# Shaping a nanobody against a thioesterase domain

The starting design is a nanobody modelled against several strands and an adjoining loop of a thioesterase domain-containing protein from Pseudomonadota. All structures and binding effects here come from computation, not experiment.

Target: MEFSVRIPFVELLGFELHKFESGEAEITFKPSDDHLNSFDVVHGGASMTLLDVVMAHAARSVEVDMGCVTIEMKTSFMRAAKGPLTAKGKLLHRTATMAFTEGSIFDAAGKLCAHATGTFKFVARLPVGAGSVQAFNRISTD

Starting nanobody: DVQLQESGGGLVQAGGSLRLSCAASGSTHPPDVRGWWRQAPGKEREFVARIFSSGNIALADSVKGRFTISIDSAENTLALQMNRLKPEDTAVYYCFAYYRQEYWGQGTQVTVSS

Predicted complex (target, then binder):
Amino acid sequence: MEFSVRIPFVELLGFELHKFESGEAEITFKPSDDHLNSFDVVHGGASMTLLDVVMAHAARSVEVDMGCVTIEMKTSFMRAAKGPLTAKGKLLHRTATMAFTEGSIFDAAGKLCAHATGTFKFVARLPVGAGSVQAFNRISTD
Amino acid sequence: DVQLQESGGGLVQAGGSLRLSCAASGSTHPPDVRGWWRQAPGKEREFVARIFSSGNIALADSVKGRFTISIDSAENTLALQMNRLKPEDTAVYYCFAYYRQEYWGQGTQVTVSS
């Protein structure tokens, strides 16, 4: 399935969306050499990006007409991440404007490599596309 | 506490088929990932197949095209269909699941005679 919005950094990394519904998201990532650290495993920054994107999509899955912005995340790296990775995001709780999430990265055999929690704020989407422009609408902060 | 129980192991002739099942008890949440691992005598436990709750599947190269992993939605049980079995497939097969921690079954013996 395709991402519902174009995210240039996600396209650069080659993330593929597989689930986006009911407070859940799943994304796969096949790292190239450019995504590795000096130990030839997936760089922590790439893993954090994967977790950020999968948690943000878990949040957006219950508000598909909104965007969201990352407020904070905390990541634990538990095992070396090598080869094809699968990330899962879950919405734990939401308010009218905030989403509280968790994310996990698994290796090809289904073993946990990294875990994060994250907090996101729902925001109005920016104007898009030829033929239409929507003004950015500010949503009240909580 | 989550408990995993394998069934369906046994003795089969080379070229034959077996279907393994794994039932879970003590859990109210579906696992993030479920799978099968196996251990032959004197060898390390090795990956066979896994399936994410989304339906995303991977199999070890040694079993691709012969084994199929699935979830029976009616019974919410994990299955491994093993076709064209070879003597090299002889092992104890373990059910695996992850939900906040790893869970392993006790194993079921599969023996493939030549």
């Amino acid at each position: 399935m395709e991402f519902s919005v174009r995210i240039p950094f996600v396209e650069l990394l080659g993330f593929e969306l597989h689930k986006f519904e009911s407070g859940e998201a799943e994304i796969t990532f096949k790292p190239s050499d450019d995504h590795l650290n000096s130990f030839d495993v997936v760089h922590g920054g790439a893993s954090m990006t994967l977790l950020d994107v999968v948690m943000a999509h878990a949040a957006r899955s219950v508000e598909v007409d909104m965007g969201c912005v990352t407020i904070e995340m905390k990541t634990s790296f538990m095992r070396a991440a090598k080869g094809p990775l699968t990330a899962k995001g879950k919405l734990l709780h939401r308010t009218a404007t905030m989403a509280f999430t968790e994310g996990s990265i698994f290796d090809a055999a289904g073993k946990l490599c990294a875990h994060a929690t994250g907090t996101f704020k729902f925001v109005a989407r920016l104007p898009v596309g030829a033929g239409s422009v929507q003004a950015f609408n500010r949503i009240s902060t909580d | 506490d989550v408990q995993l129980q394998e069934s369906g192991g046994g003795l089969v002739q080379a070229g034959g088929s077996l279907r393994l099942s794994c039932a879970a008890s003590g859990s109210t949440h579906p696992p993030d990932v479920r799978g099968w691992w196996r251990q032959a005598p004197g060898k390390e436990r090795e990956f066979v197949a896994r399936i994410f709750s989304s339906g995303n599947i991977a199999l070890a190269d040694s079993v691709k095209g012969r084994f199929t992993i699935s979830i029976d939605s009616a019974e919410n049980t994990l299955a491994l269909q093993m076709n064209r079995l070879k003597p090299e497939d002889t092992a104890v097969y373990y059910c695996f699941a992850y939900y906040r921690q790893e869970y392993w079954g006790q194993g079921t013996q599969v023996t493939v005679s030549s």

Numbering is sequential along each chain, with no antibody scheme. Binder D32, V33, F52 and Y98 gather around target F106, while binder W37, F47, R50 and F96 meet the target loop at A108–K111. Binder S53 and S54 hydrogen-bond to target K88 and E26, respectively. Each design is made from, and compared with, the parent sequence, meaning the best so far.

## The target's charged side chains

What does F96→Y do in CDR3?

Result: Predicted binding is much weaker. Binder F96 rests against target K111, but with tyrosine the nanobody has no reliable placement. The added hydroxyl may be hard to accommodate.

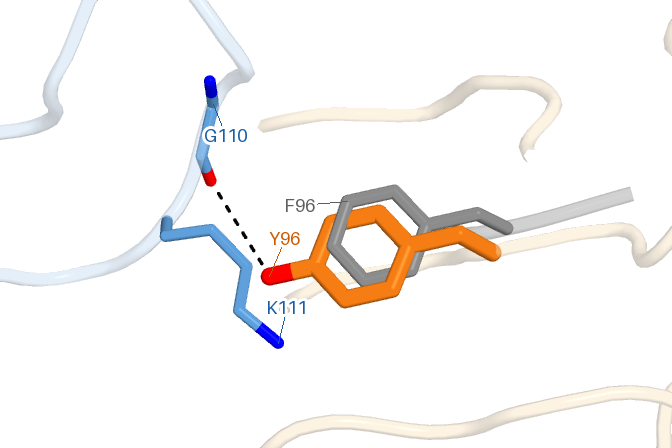
F96→Y near target G110 and K111, with the old side chain gray, the new one orange and target residues blue. Dashes in these pictures mark polar contacts in a single prediction; the text counts only contacts that most of the models share.

How does S54→P fare in CDR2?

Result: It comes out far behind in the prediction. Proline lacks the hydroxyl that serine can offer target E26 and restricts the backbone. Either could explain why no dependable complex emerges.

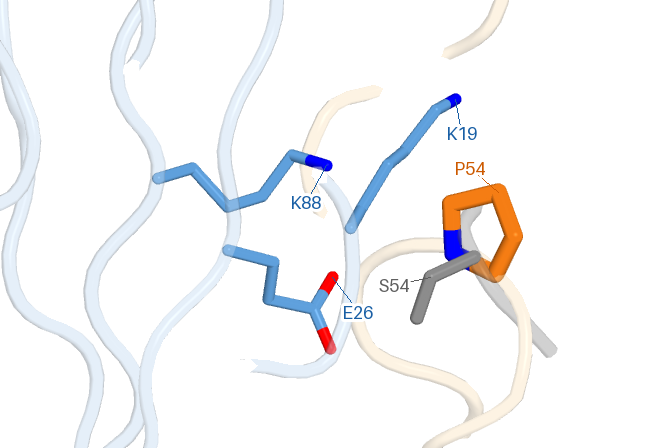
S54→P with target K19, E26 and K88.

What follows from D32→R in CDR1?

Result: The design is far less likely to bind, by the model. Binder D32 forms a salt bridge with target K90 and lies against K88 and F106. Arginine plausibly repels those lysines, though its placement is uncertain.

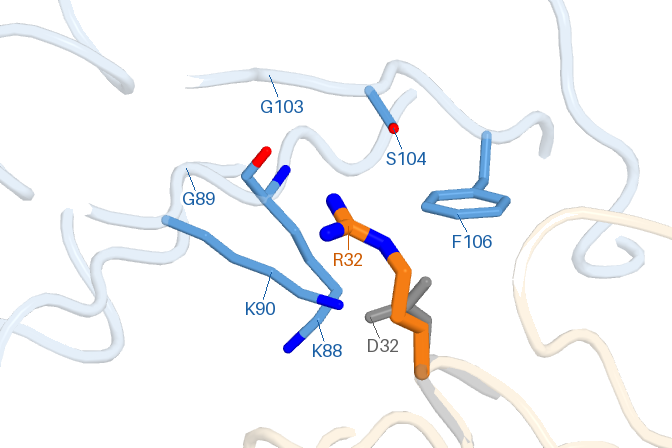
D32→R with target K88, K90 and F106.

## The CDR2 rim

Does I57→T change anything?

Result: The mutation is predicted to boost binding and enters the parent sequence. Neither side chain steadily touches the target, and binder E102 loses its salt bridge to target R79, so contacts do not explain the gain.

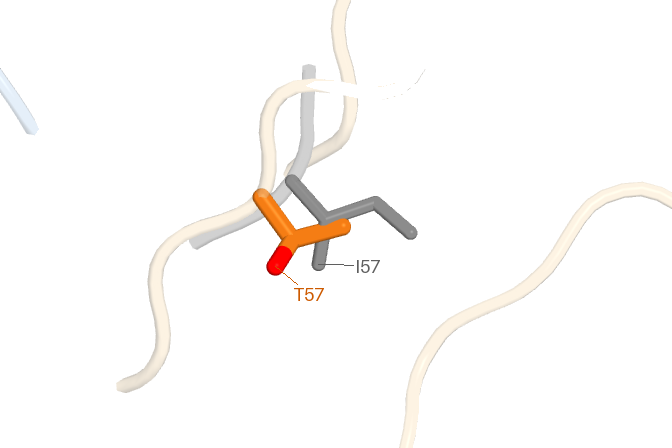
I57→T, with no target residue close enough to draw.

What happens with G55→D?

Result: Predicted binding is stronger, and D55 is carried forward. Glycine has no steady contact, whereas aspartate hydrogen-bonds to target H18, despite the nearby negative charge of target E26. Binder N56 gains hydrogen bonds to target E26 and T86 as binder S53 and S54 lose theirs, so the benefit may reflect this whole rearrangement.

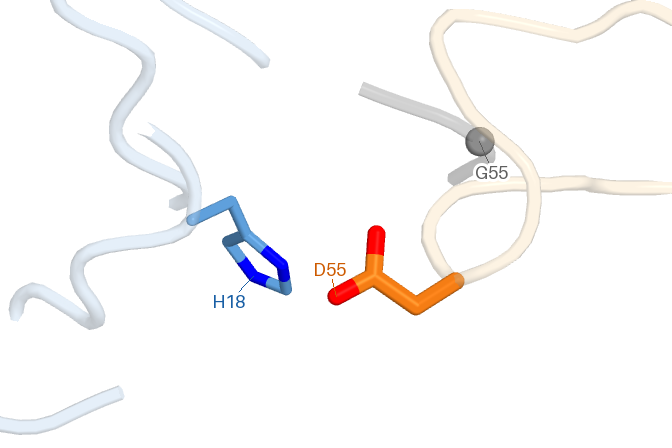
G55→D with target H18.

## Target F106 and the surrounding strands

How does F96→Y behave in this parent sequence?

Result: It is again expected to reduce affinity sharply. Binder F96 now only grazes target G110 and K111, yet tyrosine still leaves the complex unresolved. Even a lightly engaged position can apparently be selective.

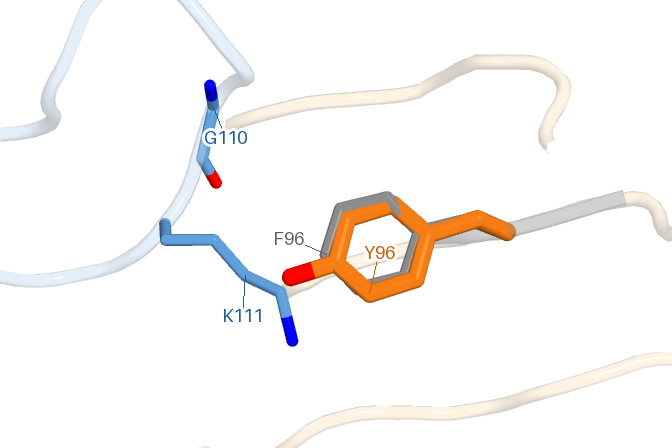
F96→Y with target G110 and K111.

What is the effect of Y98→N in CDR3?

Result: Predicted binding is about the same, and the parent sequence keeps Y98. Asparagine retains contact with target F106 and trades target L112 for a hydrogen bond to the G110 backbone. Binder F96 also settles against G110. These gains may offset the missing ring.

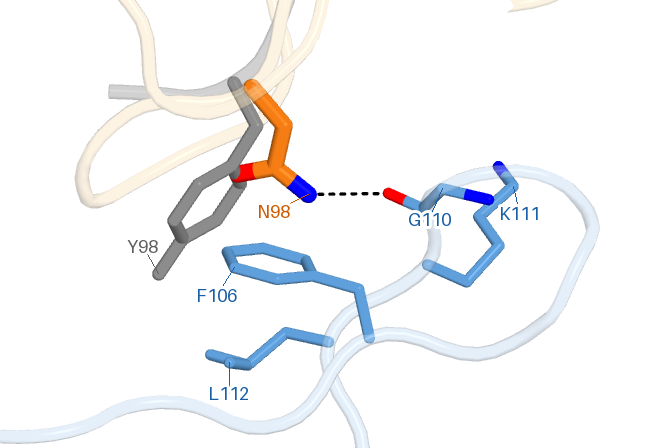
Y98→N with target F106, G110, K111 and L112.

What do D32→N, V33→F and Y98→F do together?

Result: The combination falls far behind in the prediction. All three original residues touch target F106, and the variant cannot be placed reliably. Lost charge at 32 or crowding at 33 could contribute, but no mutation is isolated.

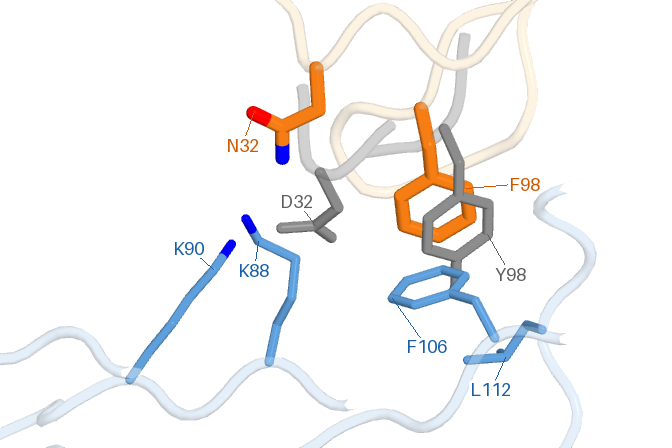
Y98→F and D32→N with target K88, K90, F106 and L112.

How does N56→E compare?

Result: It is predicted to diminish binding greatly. Asparagine's hydrogen bonds to target E26 and T86 give way to glancing contact with E26 and T28, although binder S53 and S54 regain their bonds. Glutamate, negative and unable to donate a hydrogen bond, probably suits E26 poorly.

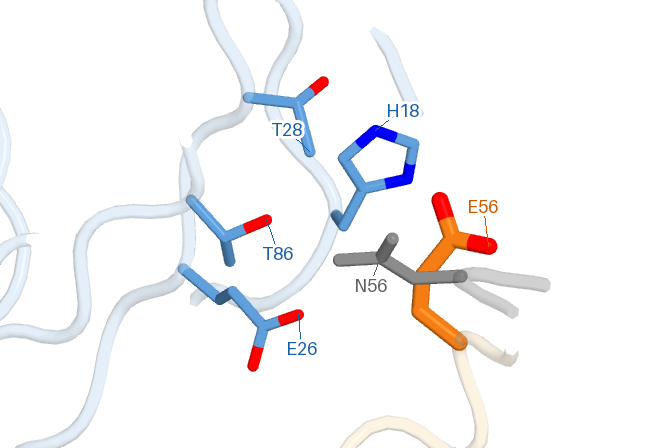
N56→E with target H18, E26, T28 and T86.

What about D32→S?

Result: Predicted binding is weaker. Serine keeps contact with target F106 but loses K88 and the K90 salt bridge. Together with the arginine design, this suggests that negative charge matters here.

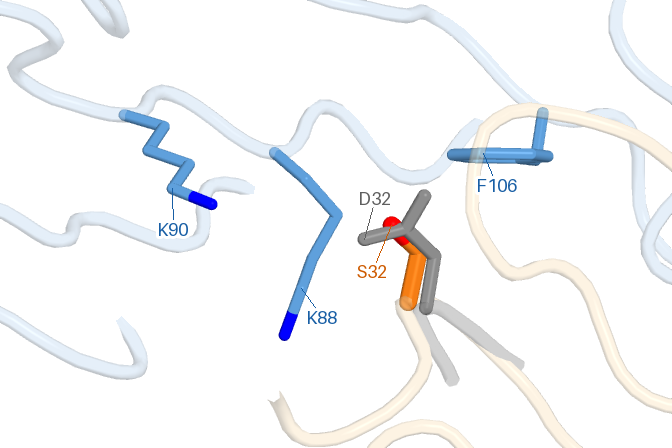
D32→S with target K88, K90 and F106.

How do F52→M, F96→W and R100→H fare as a set?

Result: This design is less likely to bind, by the model. Methionine keeps phenylalanine's contacts with target T86, K88 and F106, and tryptophan leans on target G110. Histidine gives up arginine's salt bridge to the target's E102. That loss may matter, but the mutations cannot be judged separately.

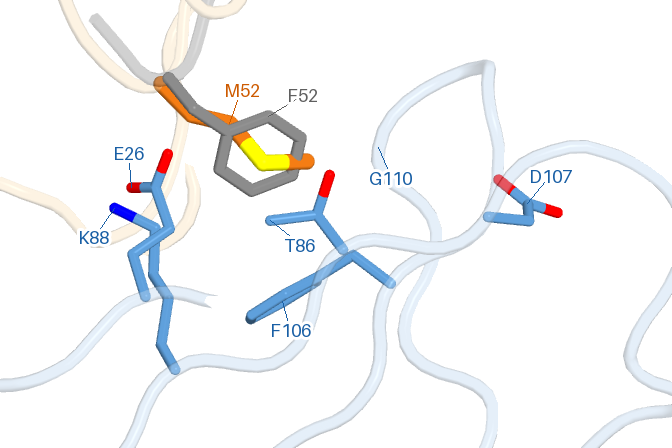
F52→M with target residues including T86, K88 and F106.

## CDR2 between target H18 and A108

What comes of combining D55→G, N56→L and T57→I?

Result: Predicted binding is far weaker. The design undoes both adopted mutations and removes the side chains that hydrogen-bond to target H18, E26 and T86. No convincing placement remains, and leucine's own share is unknown.

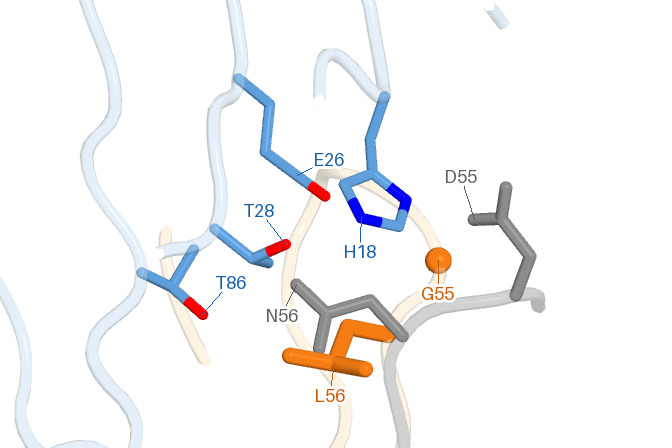
N56→L and D55→G with target H18, E26, T28 and T86.

Does A58→L make a difference?

Result: It comes out roughly level in the prediction, so A58 stays. Leucine turns a faint contact with target A108 into a fuller one, and binder F96 closes against target G110. Extra contact evidently need not help.

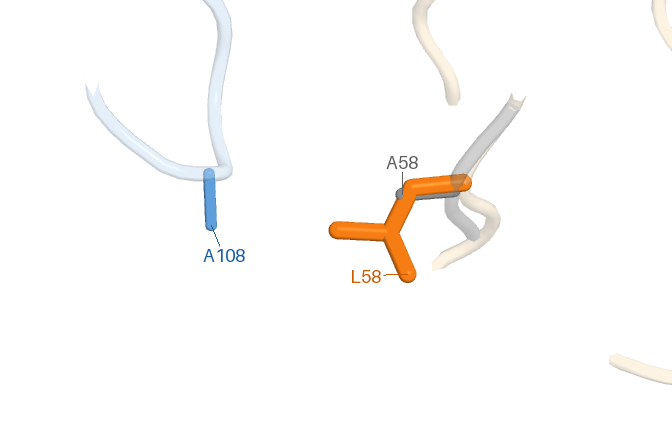
A58→L with target A108.

## CDR3 beside target L112

What does Y98→P do?

Result: The mutation is expected to reduce affinity greatly. Tyrosine spans target F106 and L112, while proline only brushes F106 and G110. New contacts elsewhere, with target K111 and R79, apparently cannot compensate.

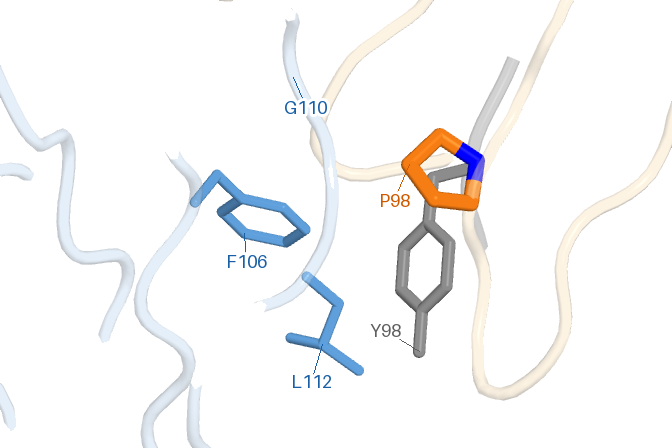
Y98→P with target F106, G110 and L112.

And Y98→L?

Result: Leucine lands far behind in the prediction. It keeps target F106 but loses L112, without the backbone hydrogen bond that asparagine makes. Hydrophobicity alone seems insufficient here.

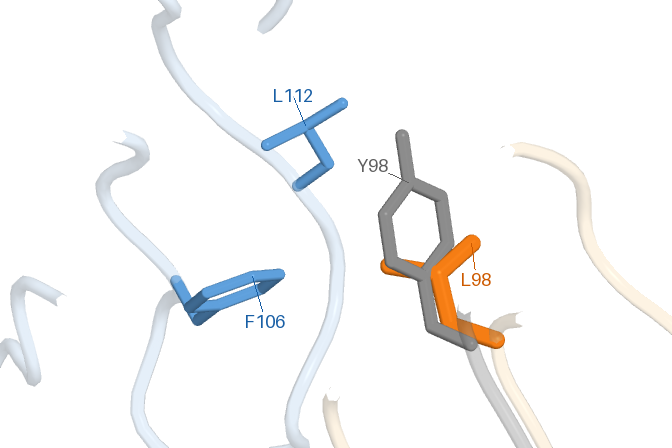
Y98→L with target F106 and L112.

## The target's G110 loop and neighboring strands

What happens with V33→Q, R50→M and R100→N together?

Result: The design comes out ahead in the prediction and becomes the parent sequence. Glutamine keeps valine's contacts and adds a hydrogen bond to the target G110 backbone. Methionine loses arginine's bond to the target A108 backbone but lies across A109 and G110. Asparagine exchanges the salt bridge with target E102 for slight contact with K90. Binder W37 and D32 also gain backbone-mediated hydrogen bonds with target A109 and K88, respectively. A closer fit around the loop may explain the gain, though no single mutation can be credited.

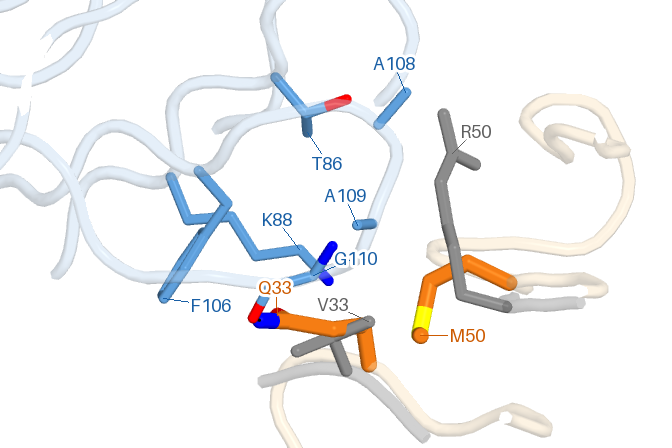
R50→M and V33→Q with target residues including F106, A108, A109 and G110.

How does S53→G fare?

Result: Binding is much less likely, by the model. In this parent sequence, binder S53 hydrogen-bonds to target E26. Glycine removes the hydroxyl and may loosen CDR2, which could explain the lack of a settled complex.

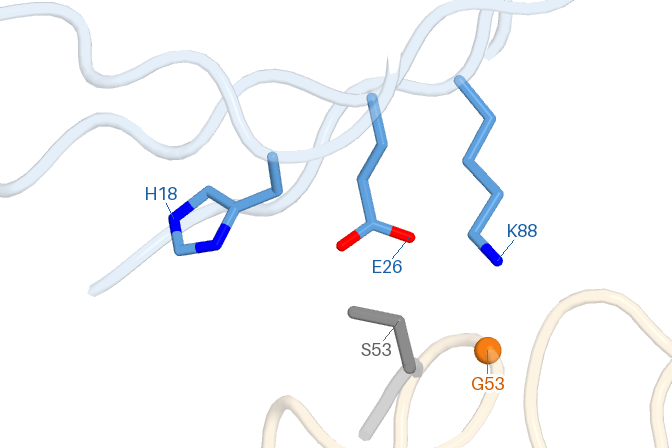
S53→G with target H18, E26 and K88.

What is the effect of F52→L?

Result: It is predicted to diminish binding severely. Phenylalanine lies against target T86, K88, F106, A108 and G110, whereas leucine keeps only the A108 contact and a backbone hydrogen bond to K88. Binder Q33 and S53 also lose their hydrogen bonds, suggesting that the ring supports its neighbors.

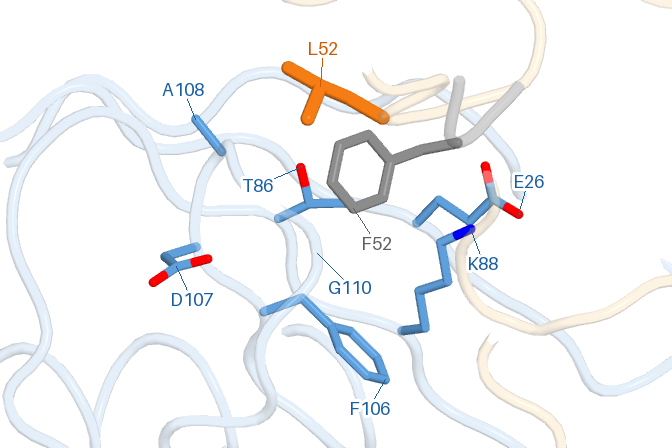
F52→L with target residues including T86, K88, F106 and A108.

## The whole interface

The best design carries V33→Q, R50→M, G55→D, I57→T and R100→N. Its predicted binding is far stronger than the starting design's, and its interface is modelled with confidence.

Final nanobody: DVQLQESGGGLVQAGGSLRLSCAASGSTHPPDQRGWWRQAPGKEREFVAMIFSSDNTALADSVKGRFTISIDSAENTLALQMNRLKPEDTAVYYCFAYYNQEYWGQGTQVTVSS

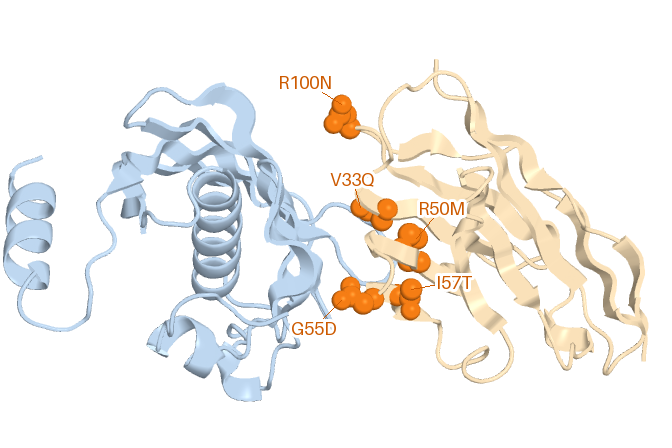
The final complex, with the target pale blue, the binder pale orange and side chains that differ from the start as orange spheres.

The predictions favor covering target F106 with aromatic binder residues F52 and Y98, although a hydrogen-bonding asparagine serves about equally at 98. They favor an acidic binder residue at 32 beside target K88 and K90, and polar S53, D55 and N56 facing target H18, E26 and T86. Binder Q33, W37, F47 and M50 fit the target loop through nonpolar contact and bonds to its backbone, with Q33 and M50 supported only jointly with N100. Binder T57 is favored for reasons the contacts leave open.

In the binder, the predictions argue against arginine or serine at 32, leucine at 52 or 98, glycine at 53, proline at 54 or 98, glutamate at 56 and tyrosine at 96.